Interviewer: The target is an anti-sigma factor antagonist from Solirubrobacter. Its binding site sets greasy patches beside acidic and basic side chains, with polar groups between them. How can one small protein suit all of that? Here are the sequences for reference.
Target, possibly one domain of the protein: MKPPVFEIESREADGTVLLALSGELDLAGAPELDAALSSVREAGKGLTIDLSELDFIDSSGLGVLVRFHNAAGTAGYEYSVIAGPPPVHRAFVLSGLDQALPFAARS
Starting binder, a 90-residue minibinder: MTEEIREALKRIVYRALYNSEDYDVEKFSRNQKPAFFDLMEYFGLEVDEDSERSKRLYLAVQMLVVYQELAGGISWEDLKEVVEEVLREL

Designer: It has to match each patch with its own chemistry. The target's L62, V66, L94 and L97 offer greasy surface, which favors nonpolar partners. Its E24, D26 and D58 are acidic, while R67 and R90 are basic, so a charge that suits one corner may be repelled at another. S59 and S95 add small polar groups. The starting binder meets this surface with three helices and the loop after the first. Every structure and every outcome discussed here is computed, not measured, so real binding remains unknown.

Interviewer: The first step combines A16D in helix 1 with L59Y and Y67W in helix 3. How does it fare?

Designer: Predicted affinity decreases greatly, and the starting design remains the incumbent. There, the binder's A16 grazes the target's L94, L59 rests against the same leucine, and Y67 sits near S95. The variant has no dependable placement, so its new contacts can't be read. A16D would bring a charge close to greasy L94, which may hurt, but three substitutions arrive together and the blame can't be divided.

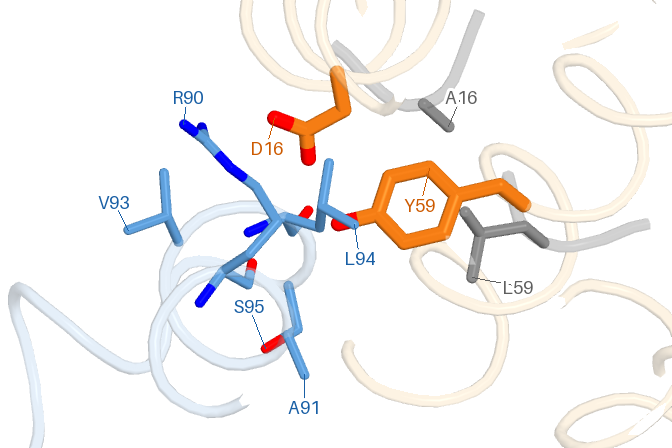
A16D and L59Y laid onto the earlier design's pose, with old side chains gray, new ones orange, and the target's R90, A91, V93, L94 and S95 blue. The close-ups each come from a single predicted structure, whose polar contacts are dashed; some don't hold up in repeat predictions, and the text doesn't count them.

Interviewer: Next come D24F in the loop, F28L in helix 2 and Q62Y in helix 3. What happens?

Designer: There is another large decrease in predicted affinity, so the incumbent is unchanged. Before the step, the binder's D24 lies against the target's F56, F28 covers D58, and Q62 both touches and hydrogen-bonds S59. Afterward the model finds no pose worth trusting. Q62Y gives up an amide that suits a polar serine, a possible reason, though the other two substitutions could matter as much.

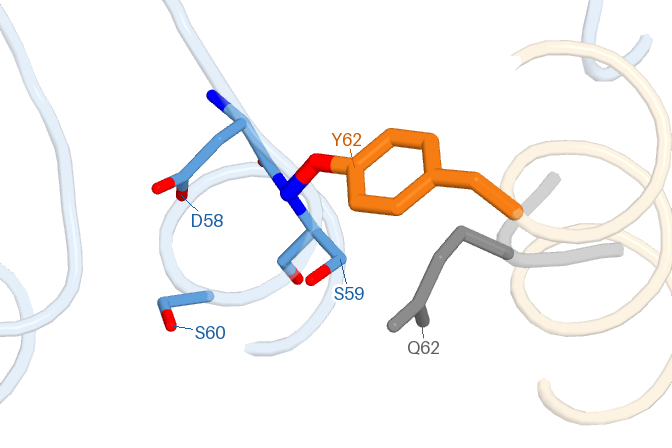
Q62Y beside the target's D58, S59 and S60.

Interviewer: What about I12H in helix 1 together with M63F in helix 3?

Designer: Predicted affinity again decreases by a large margin, and neither substitution is kept. I12 only skims the target's L94 and S95, while H12 makes a hydrogen bond to the backbone of L94. F63 keeps all of M63's neighbors: L62, A91, L94 and S95. Elsewhere, the binder's E69 loses its packing against V66 and R67. Histidine may be too polar beside a leucine, but the contacts don't settle which substitution is responsible.

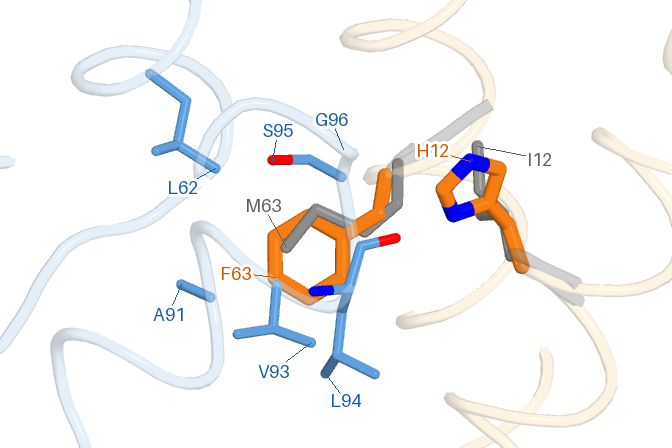
M63F and I12H near the target's L62, A91, V93, L94, S95 and G96.

Interviewer: Now N19D in the loop and N31T in helix 2. Where does that leave the design?

Designer: Predicted affinity increases clearly, so both substitutions are carried forward in a new incumbent. N19 merely brushes the target's R90 and L94, whereas D19 forms a salt bridge with R90. N31 has only slight contact with D26 and F56, whereas T31 hydrogen-bonds D58. The binder's Q32 also gains a hydrogen bond to S59, while V66 loses contact with L97. A negative charge facing an arginine is a likely benefit, though the pair isn't tested separately.

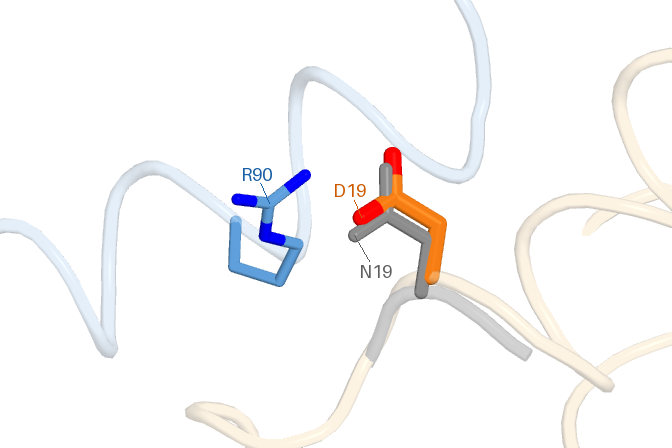
N19D beside the target's R90.

Interviewer: Y67K in helix 3 is paired with L90E at the binder's far end. What is the result?

Designer: Predicted affinity decreases sharply, and the incumbent stands. Y67 lies near the target's S95, while L90 has no steady contact with the target. With both changed, the predicted complex loses its reliable arrangement. Y67K replaces an aromatic ring with a flexible charge, which may be the costlier change, but the step doesn't separate it from L90E.

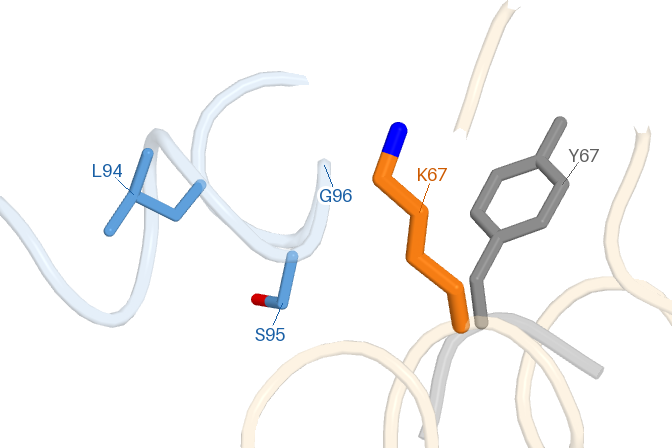
Y67K near the target's L94, S95 and G96.

Interviewer: Consider K27E in helix 2, with L59Y and Y67N in helix 3. Does that combination work?

Designer: It brings a large decrease in predicted affinity, so nothing is carried forward. In the incumbent, the binder's K27 touches the target's E24 and F56 and forms a salt bridge with E24. L59 leans on L94, and Y67 stays close to S95. No trustworthy pose emerges for the variant. K27E would set one glutamate against another, so repulsion is a reasonable suspect among the three substitutions.

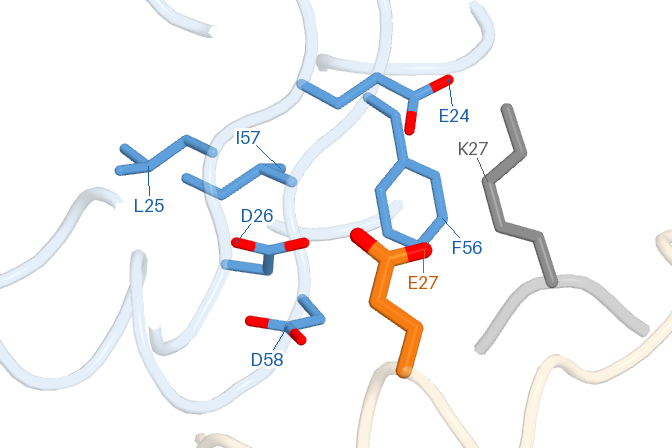
K27E laid onto the earlier design's pose, near the target's E24, L25, D26, F56, I57 and D58.

Interviewer: Q32M in helix 2 joins L70D in helix 3. How does the prediction respond?

Designer: Predicted affinity decreases greatly, and the incumbent keeps its place. Q32 hydrogen-bonds the target's D58 and S59, while M32 has no steady contact. L70 covers V66 and A100, and D70 loses both. The binder's E69 also drops its packing on V66 and R67. Each substitution seems mismatched in polarity: a greasy group replaces a hydrogen-bonding one, and a charge replaces a greasy one. Their separate costs remain unknown.

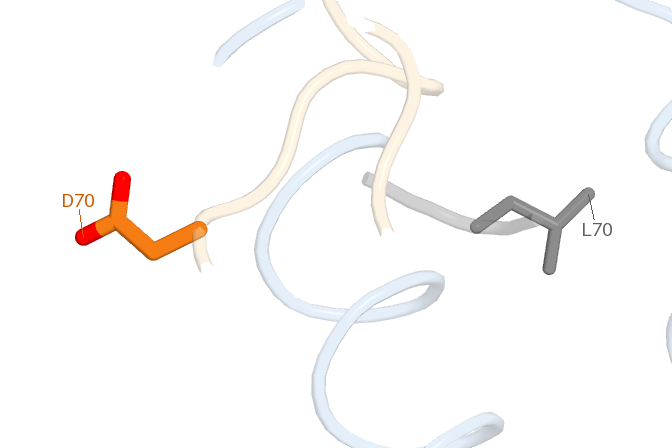
L70D, with the old binder laid onto the new pose and no target residue close enough to be drawn.

Interviewer: This step again changes Q32, now as Q32L, alongside Y67L in helix 3. What follows?

Designer: The incumbent survives, because predicted affinity decreases by a wide margin. L32 still touches the target's D58 but loses the hydrogen bonds that Q32 makes to D58 and S59. L67 remains about as close to S95 as Y67 does. The binder's V66 and L70 even gain contact with L97. Leucine can't hydrogen-bond through its side chain, which probably contributes, although Y67L also removes a ring.

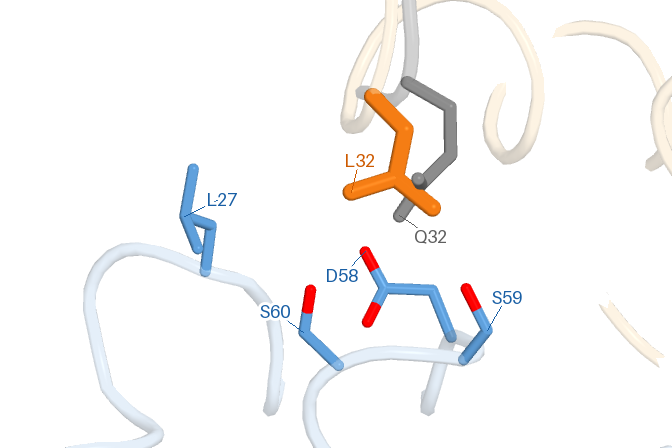
Q32L near the target's L27, D58, S59 and S60.

Interviewer: What do S20F in the loop and E69S in helix 3 do?

Designer: They cause a large decrease in predicted affinity and are dropped. F20 keeps S20's contact with the target's L94. S69 retains only the backbone hydrogen bond to N70, losing E69's salt bridge with R67 and its contact with V66 and R67. The binder's D22 also loses its salt bridge with R90 and shifts toward P87. Removing the charge opposite R67 is a plausible cause, but S20F can't be cleared.

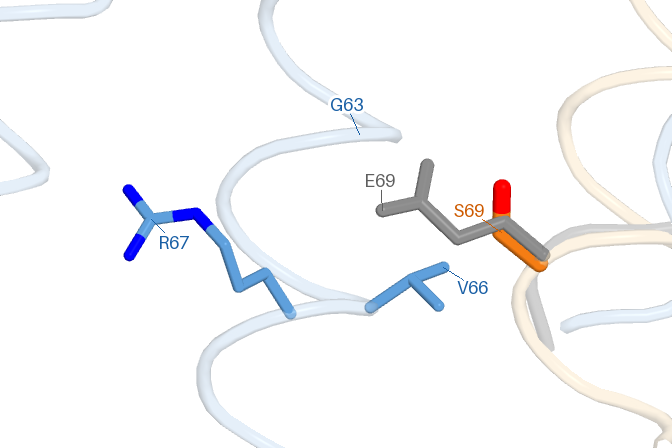
E69S near the target's G63, V66 and R67.

Interviewer: And A16I in helix 1 with F28V in helix 2?

Designer: Predicted affinity decreases strongly, leaving the incumbent as it was. I16 makes fuller contact with the target's L94 than A16 does. V28 rests on F56 instead of D58, where F28 sits. Around them, the binder's Y23 loses R90, L59 loses L94 and Q62 no longer lies against S59. Valine is smaller than phenylalanine and has no ring, so it may fill the site less well, though A16I shares the uncertainty.

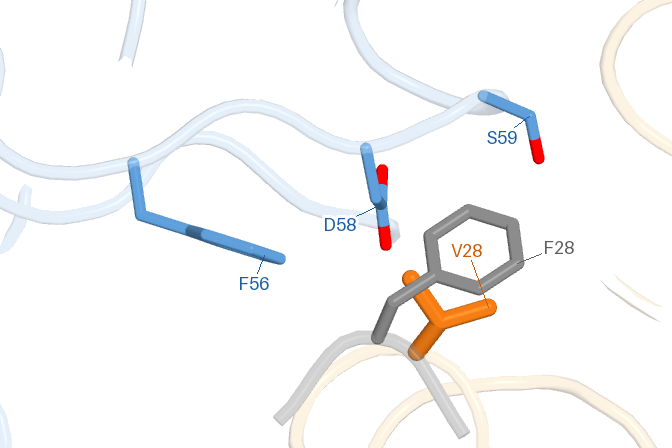
F28V near the target's F56, D58 and S59.

Interviewer: The next step puts S20P in the loop, A35Y in helix 2 and L70Y in helix 3. What changes?

Designer: Predicted affinity increases clearly, and all three substitutions join the incumbent, alongside N19D and N31T. P20 touches the target's L94 less than S20 does. Y35 reaches L27, where A35 has no steady contact. Y70 keeps L70's contacts with V66 and A100 and adds H69 and L97. The binder's E21 now lies against R90, while D22 gives up its salt bridge there and R15 comes near that like charge. The two larger aromatic side chains probably help by covering more surface, but the step doesn't rank the three.

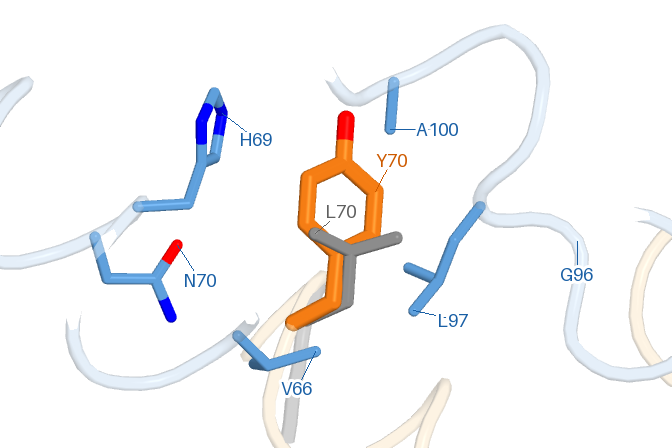
L70Y near the target's V66, H69, N70, G96, L97 and A100.

Interviewer: From that incumbent, D19L in the loop comes with F28I in helix 2 and E69D in helix 3. What is predicted?

Designer: A large decrease in predicted affinity, so D19, F28 and E69 all stay. L19 touches the target's L94 but loses D19's salt bridge and backbone hydrogen bond to R90. I28 only skims F56, D58 and L94, whereas F28 sits firmly against D58 and S59. D69 keeps the backbone hydrogen bond to N70 but not E69's salt bridge with R67. Lost charge pairing is a likely theme, with no way to apportion it.

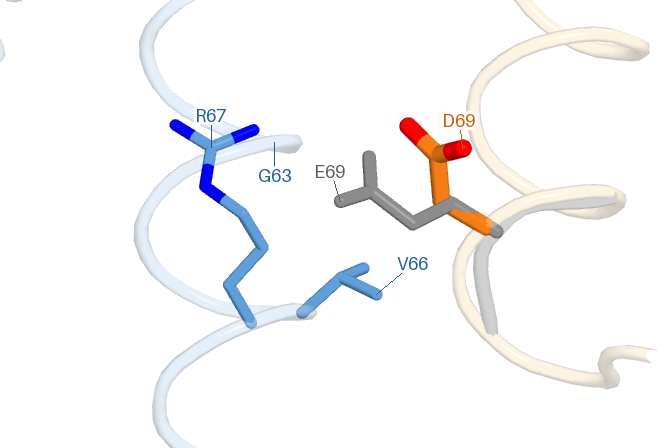
E69D near the target's G63, V66 and R67.

Interviewer: How about D22G in the loop and V61L in helix 3?

Designer: Predicted affinity decreases, plainly but not drastically, and the incumbent holds. D22 rests against the target's P86 and P87, while G22 just brushes P87. Neither V61 nor L61 has steady contact with the target. The binder's T31 also loses D26, and Q62 loses its packing on S59. Glycine has no side chain to cover the prolines, which may explain part of the drop.

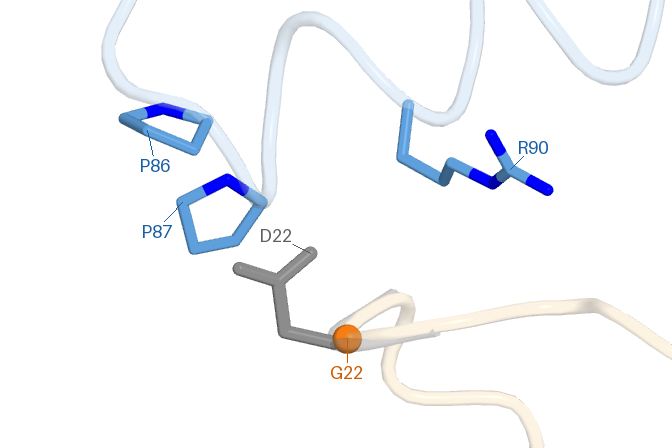
D22G near the target's P86, P87 and R90.

Interviewer: R56K, Q62A and V65K all fall in helix 3. What is their combined effect?

Designer: They produce a clear decrease in predicted affinity, so none is adopted. Positions 56 and 65 have no steady contact with the target before or after. At position 62, glutamine's hydrogen bond to S59 disappears, and alanine only grazes that serine. The binder's Q32 also loses its packing on D58. Alanine's lack of a polar side-chain group is the most visible loss, though the other two substitutions may contribute.

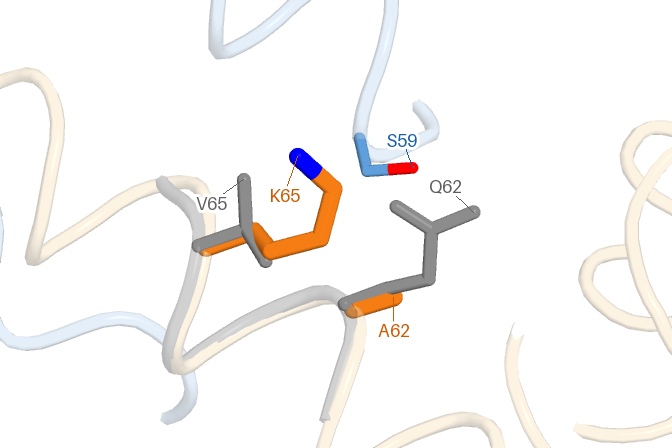
Q62A and V65K, with the target's S59.

Interviewer: V65K returns here, paired with E84K in helix 4. What does the model say?

Designer: Predicted affinity decreases clearly again, and the incumbent stays. Neither position meets the target, with the old side chains or the new. Elsewhere, the binder's T31 loses contact with D26 and Q32 loses its packing on D58, while R15 moves out of R90's neighborhood. These shifts accompany the drop, but nothing in the contacts shows how two distant lysines would cause them.

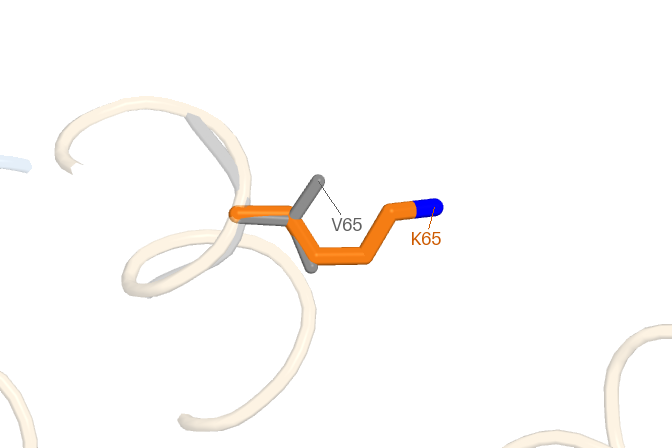
V65K, with no target residue close enough to be drawn.

Interviewer: L39V in helix 2 and S51V in a loop also sit away from the target. Do they matter?

Designer: In the prediction they do: affinity decreases clearly, and both are rejected. Neither residue touches the target before or after. The binder's T31 loses D26, however, and Q32 loses its packing on D58 and its hydrogen bond to S59. The effect must be indirect, and the contacts leave its origin open.

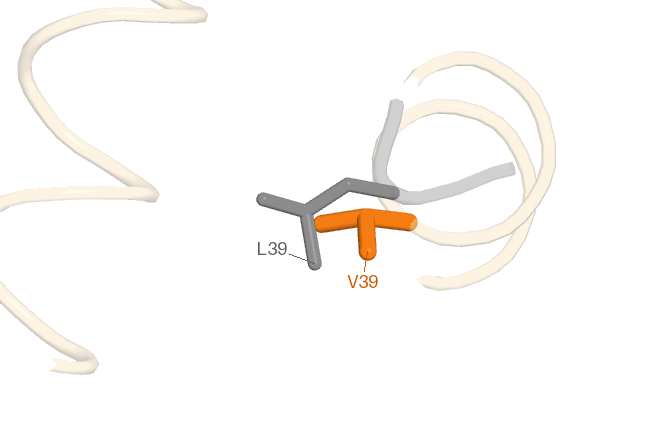
L39V, with no target residue close enough to be drawn.

Interviewer: What about M63Q and E69D, both in helix 3?

Designer: Predicted affinity decreases greatly, so M63 and E69 remain in the incumbent. M63 touches the target's L62, L94 and S95, while Q63 keeps only L94. D69 again retains the backbone hydrogen bond to N70 without the salt bridge to R67. The binder's R15 loses its packing on V93, and D19 loses its backbone hydrogen bond to R90. A polar amide probably suits the greasy patch less well than methionine, but E69D may be just as costly.

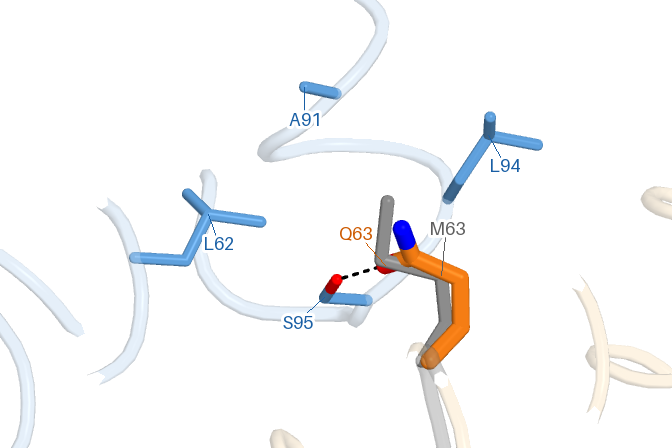
M63Q near the target's L62, A91, L94 and S95.

Interviewer: F28Y in helix 2 is joined by Y70L in helix 3. How does that compare with the incumbent?

Designer: Predicted affinity is far lower, so both aromatics stay as they are. Y28 touches the target's F56 and D58 and hydrogen-bonds the backbone of S59. L70 keeps V66 and A100 but loses Y70's contacts with H69 and L97. The binder's D19 also loses its backbone hydrogen bond to R90, and D22 loses P87. Leucine's smaller surface is a likely cost, but F28Y may matter despite its new hydrogen bond.

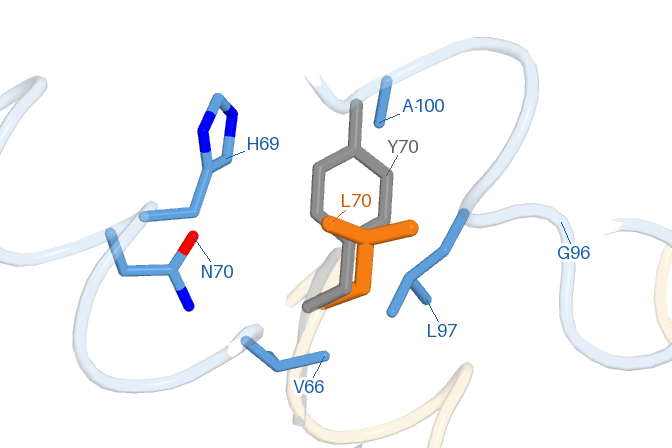
Y70L near the target's V66, H69, N70, G96, L97 and A100.

Interviewer: K27P in helix 2 now comes with L59M and E69Y in helix 3. What happens to the complex?

Designer: Predicted affinity decreases sharply, and the complex has no reliable pose. In the incumbent, the binder's K27 pairs with the target's E24, E69 pairs with R67, and L59 only skims L94. K27P and E69Y each remove a charge that has an opposite partner, a probable reason for the loss. The step doesn't show which one counts more.

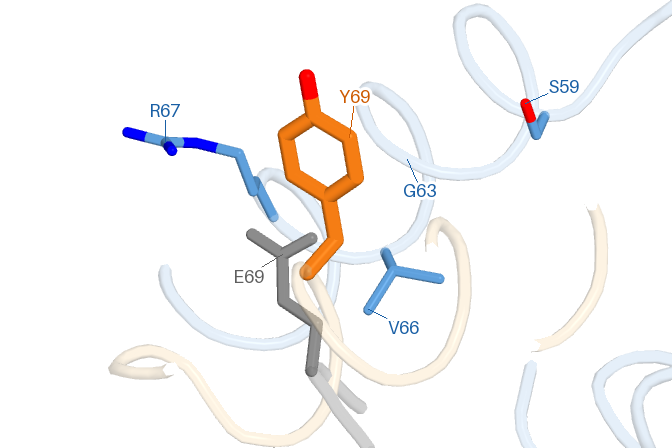
E69Y near the target's S59, G63, V66 and R67.

Interviewer: Which design stands as the overall best?

Designer: It is the incumbent carrying N19D, N31T, S20P, A35Y and L70Y, whose predicted affinity shows a large increase over the starting design.
Best design: MTEEIREALKRIVYRALYDPEDYDVEKFSRTQKPYFFDLMEYFGLEVDEDSERSKRLYLAVQMLVVYQEYAGGISWEDLKEVVEEVLREL

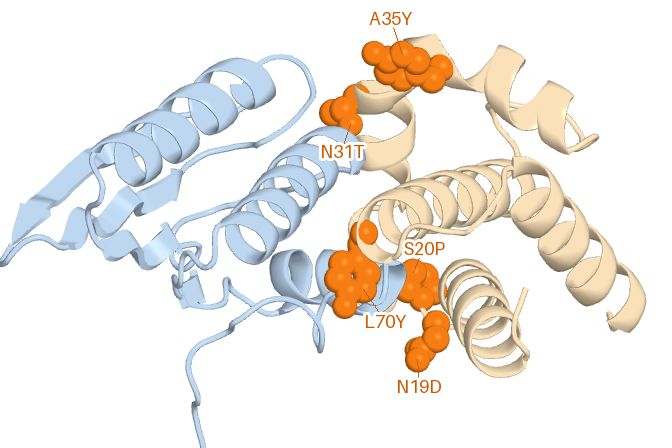
The whole complex, target pale blue and binder pale orange, with the side chains that differ from the start as orange spheres.

Interviewer: So what does this target want from a binder?

Designer: The predictions favor matched charges at three places: an acid at binder position 19 facing the target's R90, a lysine at 27 facing E24, and a glutamate at 69 facing R67. Even aspartate at 69 loses that last salt bridge in the model. Positions 32 and 62 favor glutamine, which hydrogen-bonds around D58 and S59; the greasy replacements tried at 32 and the tyrosine or alanine at 62 all accompany decreases.

Greasy or aromatic surface suits other places. Methionine is favored at 63, phenylalanine at 28, and tyrosine at 67 and 70, with tyrosine at 35 adding contact with L27. The things to avoid are a reversed charge at 27, an acid at 70, and the loss of the aspartate at 22 that covers the prolines. Positions without target contact, such as 39 and 65, also deserve caution, since steps that change them lower predicted affinity too. Every step combines substitutions, so these are preferences drawn from patterns, not isolated effects.